The target is a putative heavy-metal-binding protein from Paenibacillaceae, and the sequence used here may be a single domain of it. The site spans a loop near the N-terminus, one face of a helix, and neighbouring strands and loops.

Target sequence: MALFGKKEKQEEVQQELDMLVTTTENIGRPYEVLGLVTAKTRKTIDFDYETTTNELVQRAMRIEADAIVGFKYEISNTGSITDIIAYGTAVKFK

The binder is a nanobody (VHH), numbered sequentially along its chain rather than by an antibody scheme.

Starting sequence: QVQLVESGGALVQPGGSLRLSCAASGFTASRNLMRWYRQAPGKEREWVAGMTGRTGTTSYEDSVKGRFTISRDDARNTVYLQMNSLKPEDTAVYYCNVALTGNYWGQGTQVTVSS

In silico complex, binder last:
Amino acid sequence: MALFGKKEKQEEVQQELDMLVTTTENIGRPYEVLGLVTAKTRKTIDFDYETTTNELVQRAMRIEADAIVGFKYEISNTGSITDIIAYGTAVKFK
Amino acid sequence: QVQLVESGGALVQPGGSLRLSCAASGFTASRNLMRWYRQAPGKEREWVAGMTGRTGTTSYEDSVKGRFTISRDDARNTVYLQMNSLKPEDTAVYYCNVALTGNYWGQGTQVTVSS
């Protein structure tokens, strides 16, 4: 996907360009925890991590999160099925 | 300094349409999570719609899905809320919001849906 070929400087391009999604809990500002958010997608062909991440972000927005901290994804292969699971802690800035 | 200015609120008939604008200054709207909220008399402020910066991912509160559309004009640093098929329940003060170093809010624009 040409639209999706992340090359260029984007290898280090940052997250404030979207809802902040980070693997660490320390983001240099106070926040309150809203709760866990999760998203799972099942791919049959050309699966796309960003689809799962976008779903997670949409879910976080619905509970009014400002960011997602502690982000992780997991790939679950069970026989011929591949699932992509994204999760993290939705937070609101104080 | 961060500033958000809403405009476009009006009195409209049920079934009508209205487009709200949120002019942003002091930051780049297309790089940040922008949201619309509303507050009806006697109620808490509620989230209506949001749009992420770079990817433009949108999300909507269930009661407005299919009727409201959030969009933006990057050249004007402005976010819009197109509201179609308006109902009396949509009557509220509408607020624009951005999450930066904290949450920033505009002054609000009044939308009244009444015959």

All structures and changes in binding described here are predictions, not measurements. The starting nanobody has no reliably modelled position on the target.

## Design 1: R35D and S59K

With R35D in CDR1 and S59K in CDR2, predicted binding is weaker than for the starting design. One edit reverses a charge and the other adds a positive one. Neither version docks convincingly, so contacts cannot explain the drop, and the start remains the best design so far.

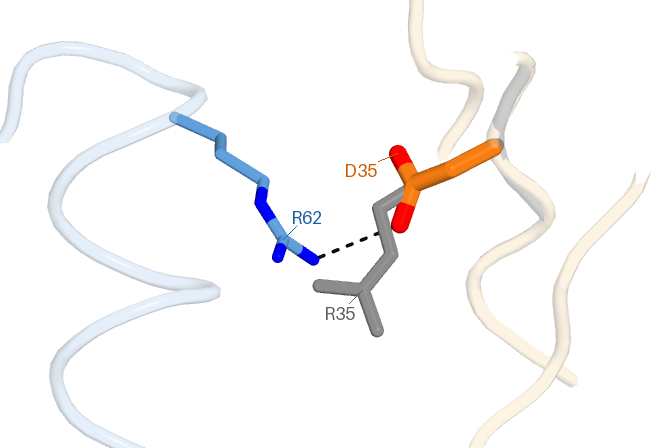
R35D near target R62, with the old binder laid onto the new pose; in close-ups the old side chain is gray, the new one orange and target residues blue. Here and below, any dashes link polar atoms that lie close in one sampled model; the discussion ignores those that don't recur across predictions.

## Design 2: G50A and R54S

The CDR2 pair G50A and R54S scores below the starting design. Position 50 gains a methyl group, while position 54 loses a long, positive side chain. The binder's placement is still uncertain, leaving no structural explanation. Neither edit is kept.

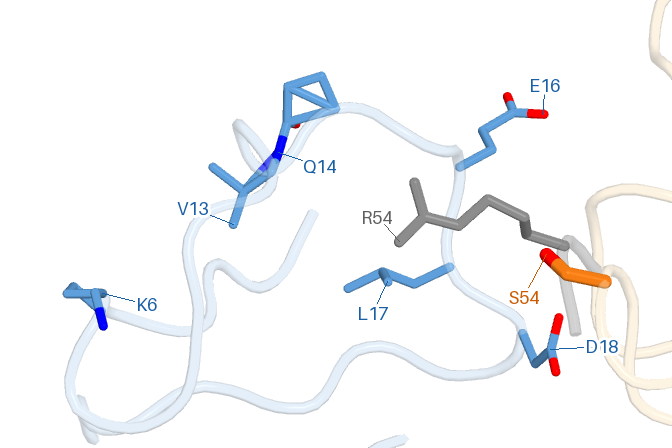
R54S with target residues including E16, L17 and D18.

## Design 3: T57I

T57I, in CDR2, is predicted to bind better than the start. The nanobody now takes a defined position, with I57 against target helix residues N54, V57, Q58 and M61. Isoleucine keeps threonine's branched shape but replaces the hydroxyl with hydrocarbon, which plausibly suits the nonpolar valine and methionine. This becomes the best design so far.

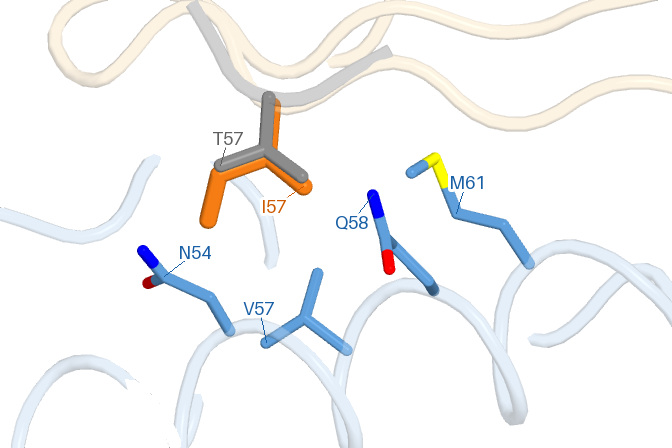
T57I with target N54, V57, Q58 and M61.

## Design 4: G53P and S59I

Adding G53P and S59I to CDR2 makes predicted affinity much lower, and the defined pose disappears. In design 3, the backbone of G53 hydrogen-bonds to target D18, while S59 bonds to the backbone of target Q58 and lies against Q58 and M61. Proline restricts the backbone and has no amide hydrogen, and isoleucine lacks serine's hydroxyl. Either could be responsible, and both are dropped.

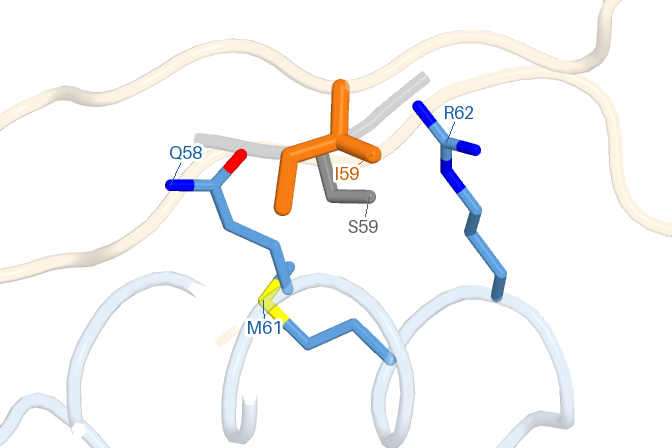
S59I with target Q58, M61 and R62.

## Design 5: I57N and L100Q

I57N in CDR2, together with L100Q in CDR3, scores below design 3. The new asparagine hydrogen-bonds to target Q58 and the backbone of target N54, but loses isoleucine's contact with V57 and M61. The backbone bond from binder position 100 to target R29 also goes, and Q100 only grazes R29 and F93. The new polar bonds apparently do not offset these losses, so design 3 stays.

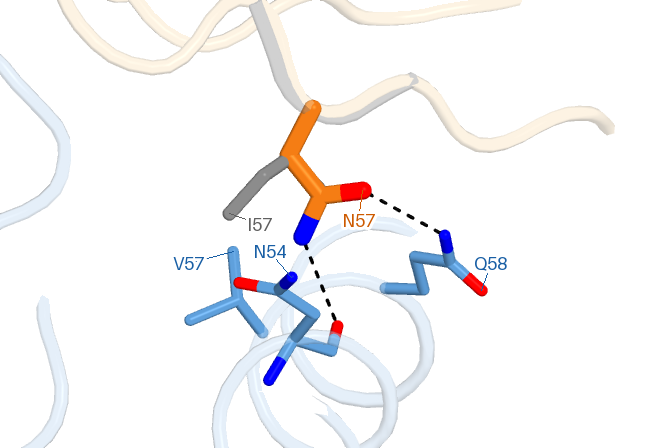
I57N with target N54, V57 and Q58, the old binder laid onto the new pose.

## Design 6: G53R and L100N

With G53R in CDR2 and L100N in CDR3, predicted binding is much weaker than for design 3. Both original residues bond through their backbones, G53 to target D18 and L100 to target R29, and the variant has no dependable placement. Arginine might seem a natural partner for D18, but the loop may need glycine's small size or flexibility. The pair does not separate the two effects, and is discarded.

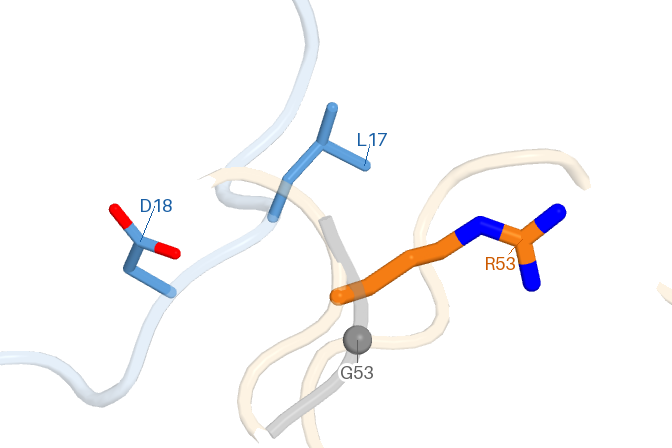
G53R with target L17 and D18.

## Design 7: T52W and N103K

T52W in CDR2 and N103K in CDR3 give a much higher predicted affinity than design 3. Where T52 rests on target M61, W52 reaches M19, V21, T53 and V57 and hydrogen-bonds to D18 and the backbone of M19. Tryptophan's broad ring and polar NH suit such a largely nonpolar patch with a polar edge. N103 only brushes target D66 and K92, and K103 has no lasting contact.

The pose also shifts. Binder N32 meets target L17 and bonds to the backbone of D18, and binder L33 pairs backbone to backbone with L17. Binder R35 leaves the like charge of target K92, while I57 loses touch with target V57 and M61. The contacts point toward W52, although neither edit is tested alone. Both carry forward in the new best design so far.

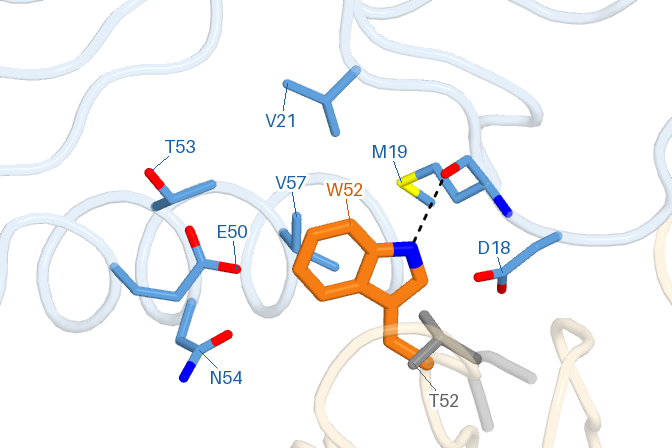
T52W with target residues including D18, M19, V21, T53 and V57.

## Design 8: I57W

On its own, I57W in CDR2 is predicted to bind far worse than design 7. I57 sits against target N54 and Q58, whereas the tryptophan variant finds no settled position. A large, rigid ring probably does not fit this close to the helix. Isoleucine is retained.

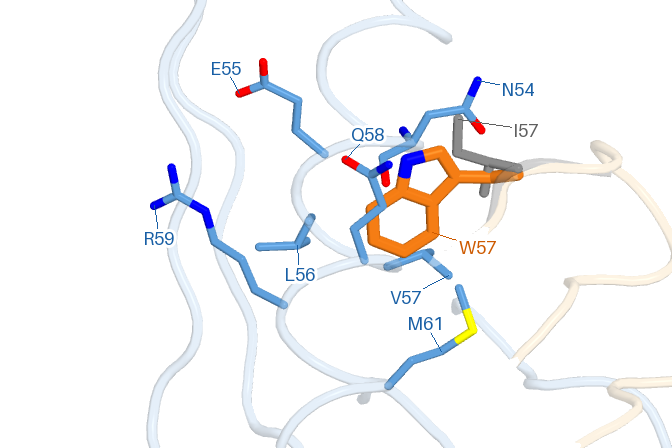
I57W with target helix residues including N54, V57, Q58 and M61, the variant laid onto the earlier design's pose.

## Design 9: G50N and I57Y

Combining G50N and I57Y in CDR2 scores far below design 7, with no trustworthy pose. G50 makes only glancing contact with target M61, and I57 lies against target N54 and Q58. Tyrosine may crowd the helix as tryptophan seems to, but the added side chain at position 50 could also be the cause. Neither is kept.

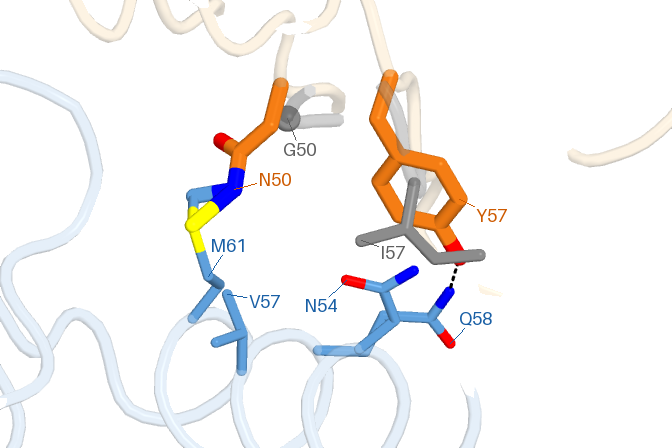
I57Y and G50N with target N54, V57, Q58 and M61.

## Design 10: N32P and R35T

Predicted binding is much weaker with the CDR1 edits N32P and R35T. In design 7, N32 touches target L17 and hydrogen-bonds to the backbone of D18, and R35 forms a salt bridge with target D66. Proline lacks asparagine's side-chain amide, and threonine is short and uncharged. The model no longer places the binder reliably, perhaps through both losses together, and design 7 stands.

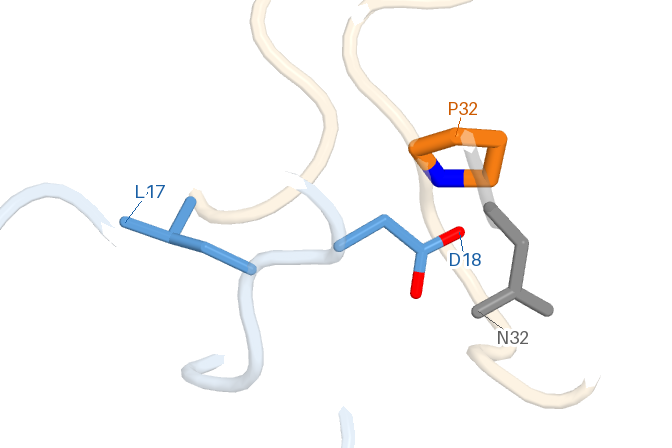
N32P with target L17 and D18.

## Design 11: L33S

The single CDR1 edit L33S lowers predicted affinity sharply, and the docked arrangement is lost. L33 bonds through its backbone to target L17 and D18, and nestles against D18, M19 and M61. Serine could in principle make the same backbone bonds, which suggests that leucine's nonpolar bulk beside the methionines holds this segment in place. Leucine stays.

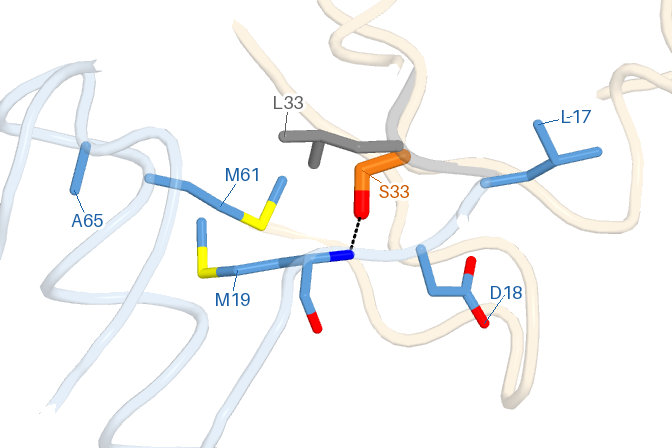
L33S with target L17, D18, M19, M61 and A65.

## Design 12: A99R and G102T

With A99R and G102T in CDR3, the nanobody scores above design 7. A99 touches target L17, whereas R99 forms a salt bridge with target D66 and lies against F93, although it also comes near the positive R29. G102 has no persistent contact, while T102 hydrogen-bonds to target Q14 through both backbone and side chain.

Elsewhere, the backbone of binder T28 bonds to target E16, N32 shifts its packing from target L17 to E16, and L100 meets target Q14. Binder V98 loses contact with L17, as does the backbone pairing of L33. The new polar contacts plausibly outweigh these losses, but the gain belongs to the pair. Both edits join the best design so far.

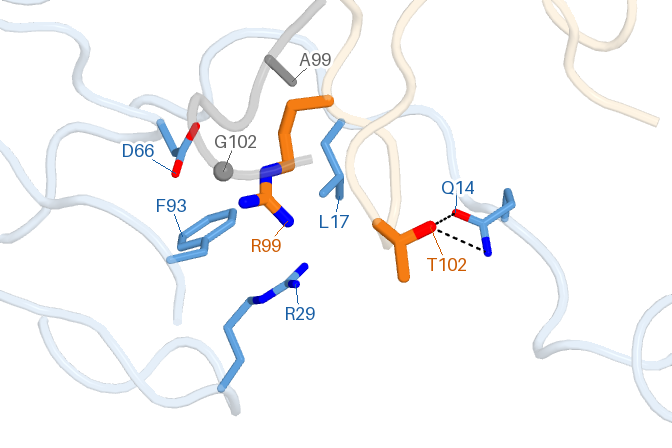
A99R and G102T with target Q14, L17, R29, D66 and F93.

## Design 13: G50K and Y104I

G50K in CDR2 plus Y104I in CDR3 is predicted to bind much worse than design 12, and its placement is unresolved. Lysine puts a long, charged chain where G50 just skims target M61, and isoleucine removes the ring that Y104 rests against target Q14. Either crowding or lost contact could account for the result. Both edits are dropped.

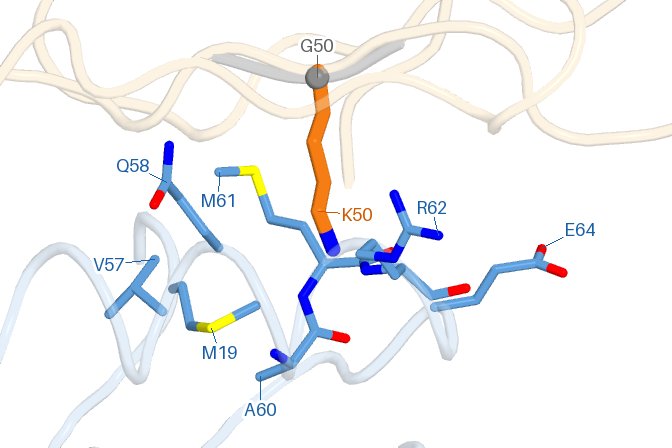
G50K with target residues including M19, M61, R62 and E64, the variant laid onto the earlier design's pose.

## Design 14: S59N and R99V

After S59N in CDR2 and R99V in CDR3, predicted affinity is about the same as for design 12. N59 preserves serine's bond to the backbone of target Q58 and its contact with Q58 and M61, and also reaches target R62. V99 still touches target F93, but gives up both the D66 salt bridge and the like-charge approach to R29.

Binder V2 gains contact with target Q14, W52 lies against D18, and the L100 backbone bonds to R29. Gains and losses may cancel, so the salt bridge from position 99 appears dispensable in this combination. Design 12 remains the best design so far.

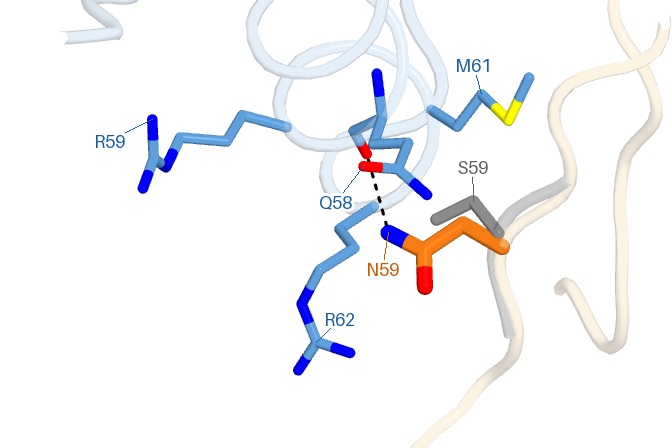
S59N with target Q58, R59, M61 and R62.

## Design 15: N32H and R99H

N32H in CDR1 and R99H in CDR3 score far below design 12. N32 rests on target E16 and bonds to the backbones of L17 and D18, but H32 only grazes Q15 and D18. H99 keeps contact with target F93 without the D66 salt bridge. Binder L33 also loses its packing against target D18, and L100 against Q14 and E16.

Since design 14 loses the same salt bridge at no net cost, position 32 is the likelier cause, though histidine at 99 may add its own penalty. Neither edit is kept.

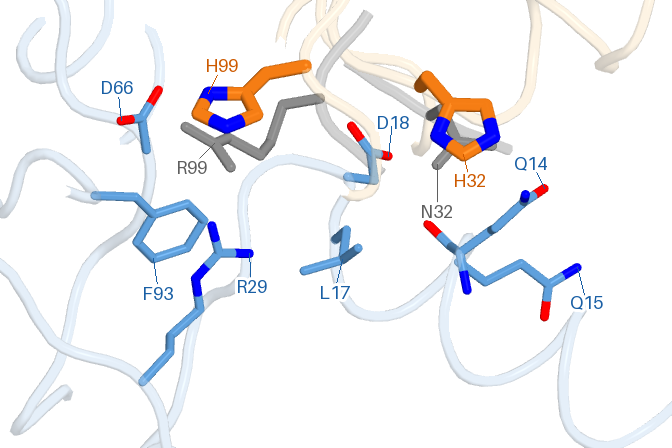
N32H and R99H with target residues including L17, D18, D66 and F93.

## Design 16: G50I

G50I alone, in CDR2, makes predicted binding much weaker than for design 12, with no well-defined complex. Glycine's faint contact with target M61 could look like room for a hydrophobic group. The result suggests instead that a bulky side chain obstructs the helix or disturbs the nanobody's own surface. Glycine is retained.

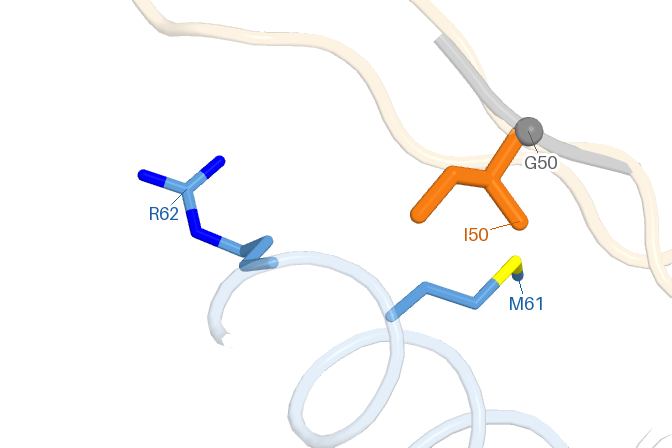
G50I with target M61 and R62, the variant laid onto the earlier design's pose.

## Design 17: F27Y and G50R

With F27Y in CDR1 and G50R in CDR2, predicted affinity is far lower than for design 12, and the pose is again uncertain. F27 only brushes target E16, and tyrosine adds just a hydroxyl, whereas arginine adds bulk and charge near target M61. G50R is the likelier cause given design 16, but it is not isolated here. Both edits are discarded.

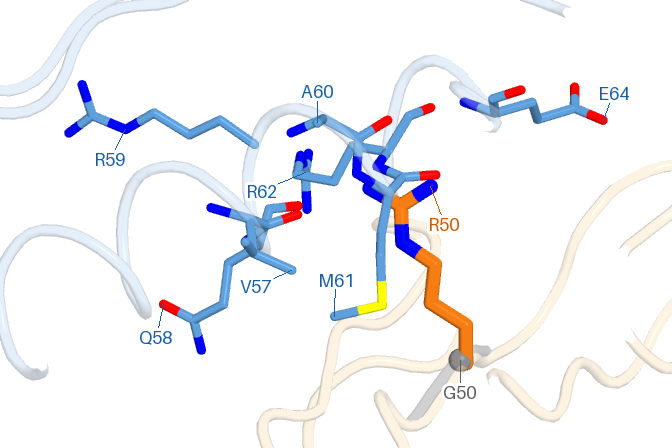
G50R with target residues including Q58, M61, R62 and E64, the variant laid onto the earlier design's pose.

## The best design overall

Design 12 is the best overall, carrying T52W, T57I, A99R, G102T and N103K. It is predicted to bind far better than the start, and its interface is modelled with confidence.

Final sequence: QVQLVESGGALVQPGGSLRLSCAASGFTASRNLMRWYRQAPGKEREWVAGMWGRTGITSYEDSVKGRFTISRDDARNTVYLQMNSLKPEDTAVYYCNVRLTTKYWGQGTQVTVSS

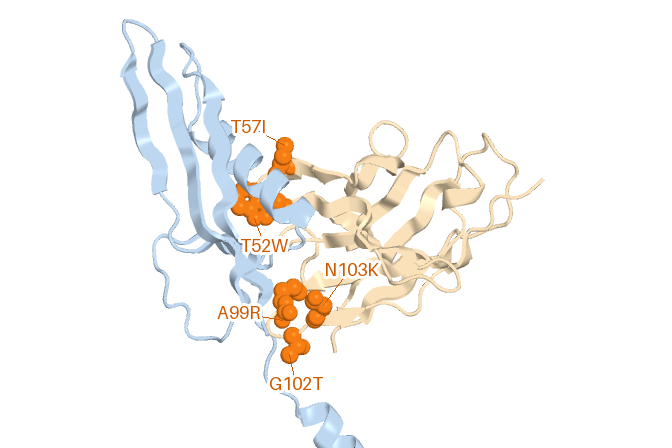
The whole final complex, with the target pale blue, the binder pale orange and side chains that differ from the start as orange spheres.

## What this target wants from a binder

The predictions favor nonpolar side chains of the right size against the target's helix and the adjoining M19 and V21. On the binder, that means leucine at 33, the compact isoleucine at 57 and, judging from its contacts, tryptophan at 52. Serine or asparagine at 59 can bond to the backbone of target Q58.

Along the target loop from Q14 to M19, they favor hydrogen bonds, many involving backbone atoms. Binder N32, L33 and G53 hold the region around D18, while T101 and T102 engage Q14. Complementary charges surround these contacts: binder R31 meets target E16, R54 meets E50, R35 and R99 meet D66, and framework D62 meets R62. None of these salt bridges is tested alone, and valine can replace R99 when paired with S59N. Framework Y37 and W47 also contact target E64.

The predictions argue against aromatic rings at binder position 57 and a small polar residue at 33. They also favor keeping G50, N32 and G53, since every design that replaces one of them scores lower, although only position 50 is tested by a single edit.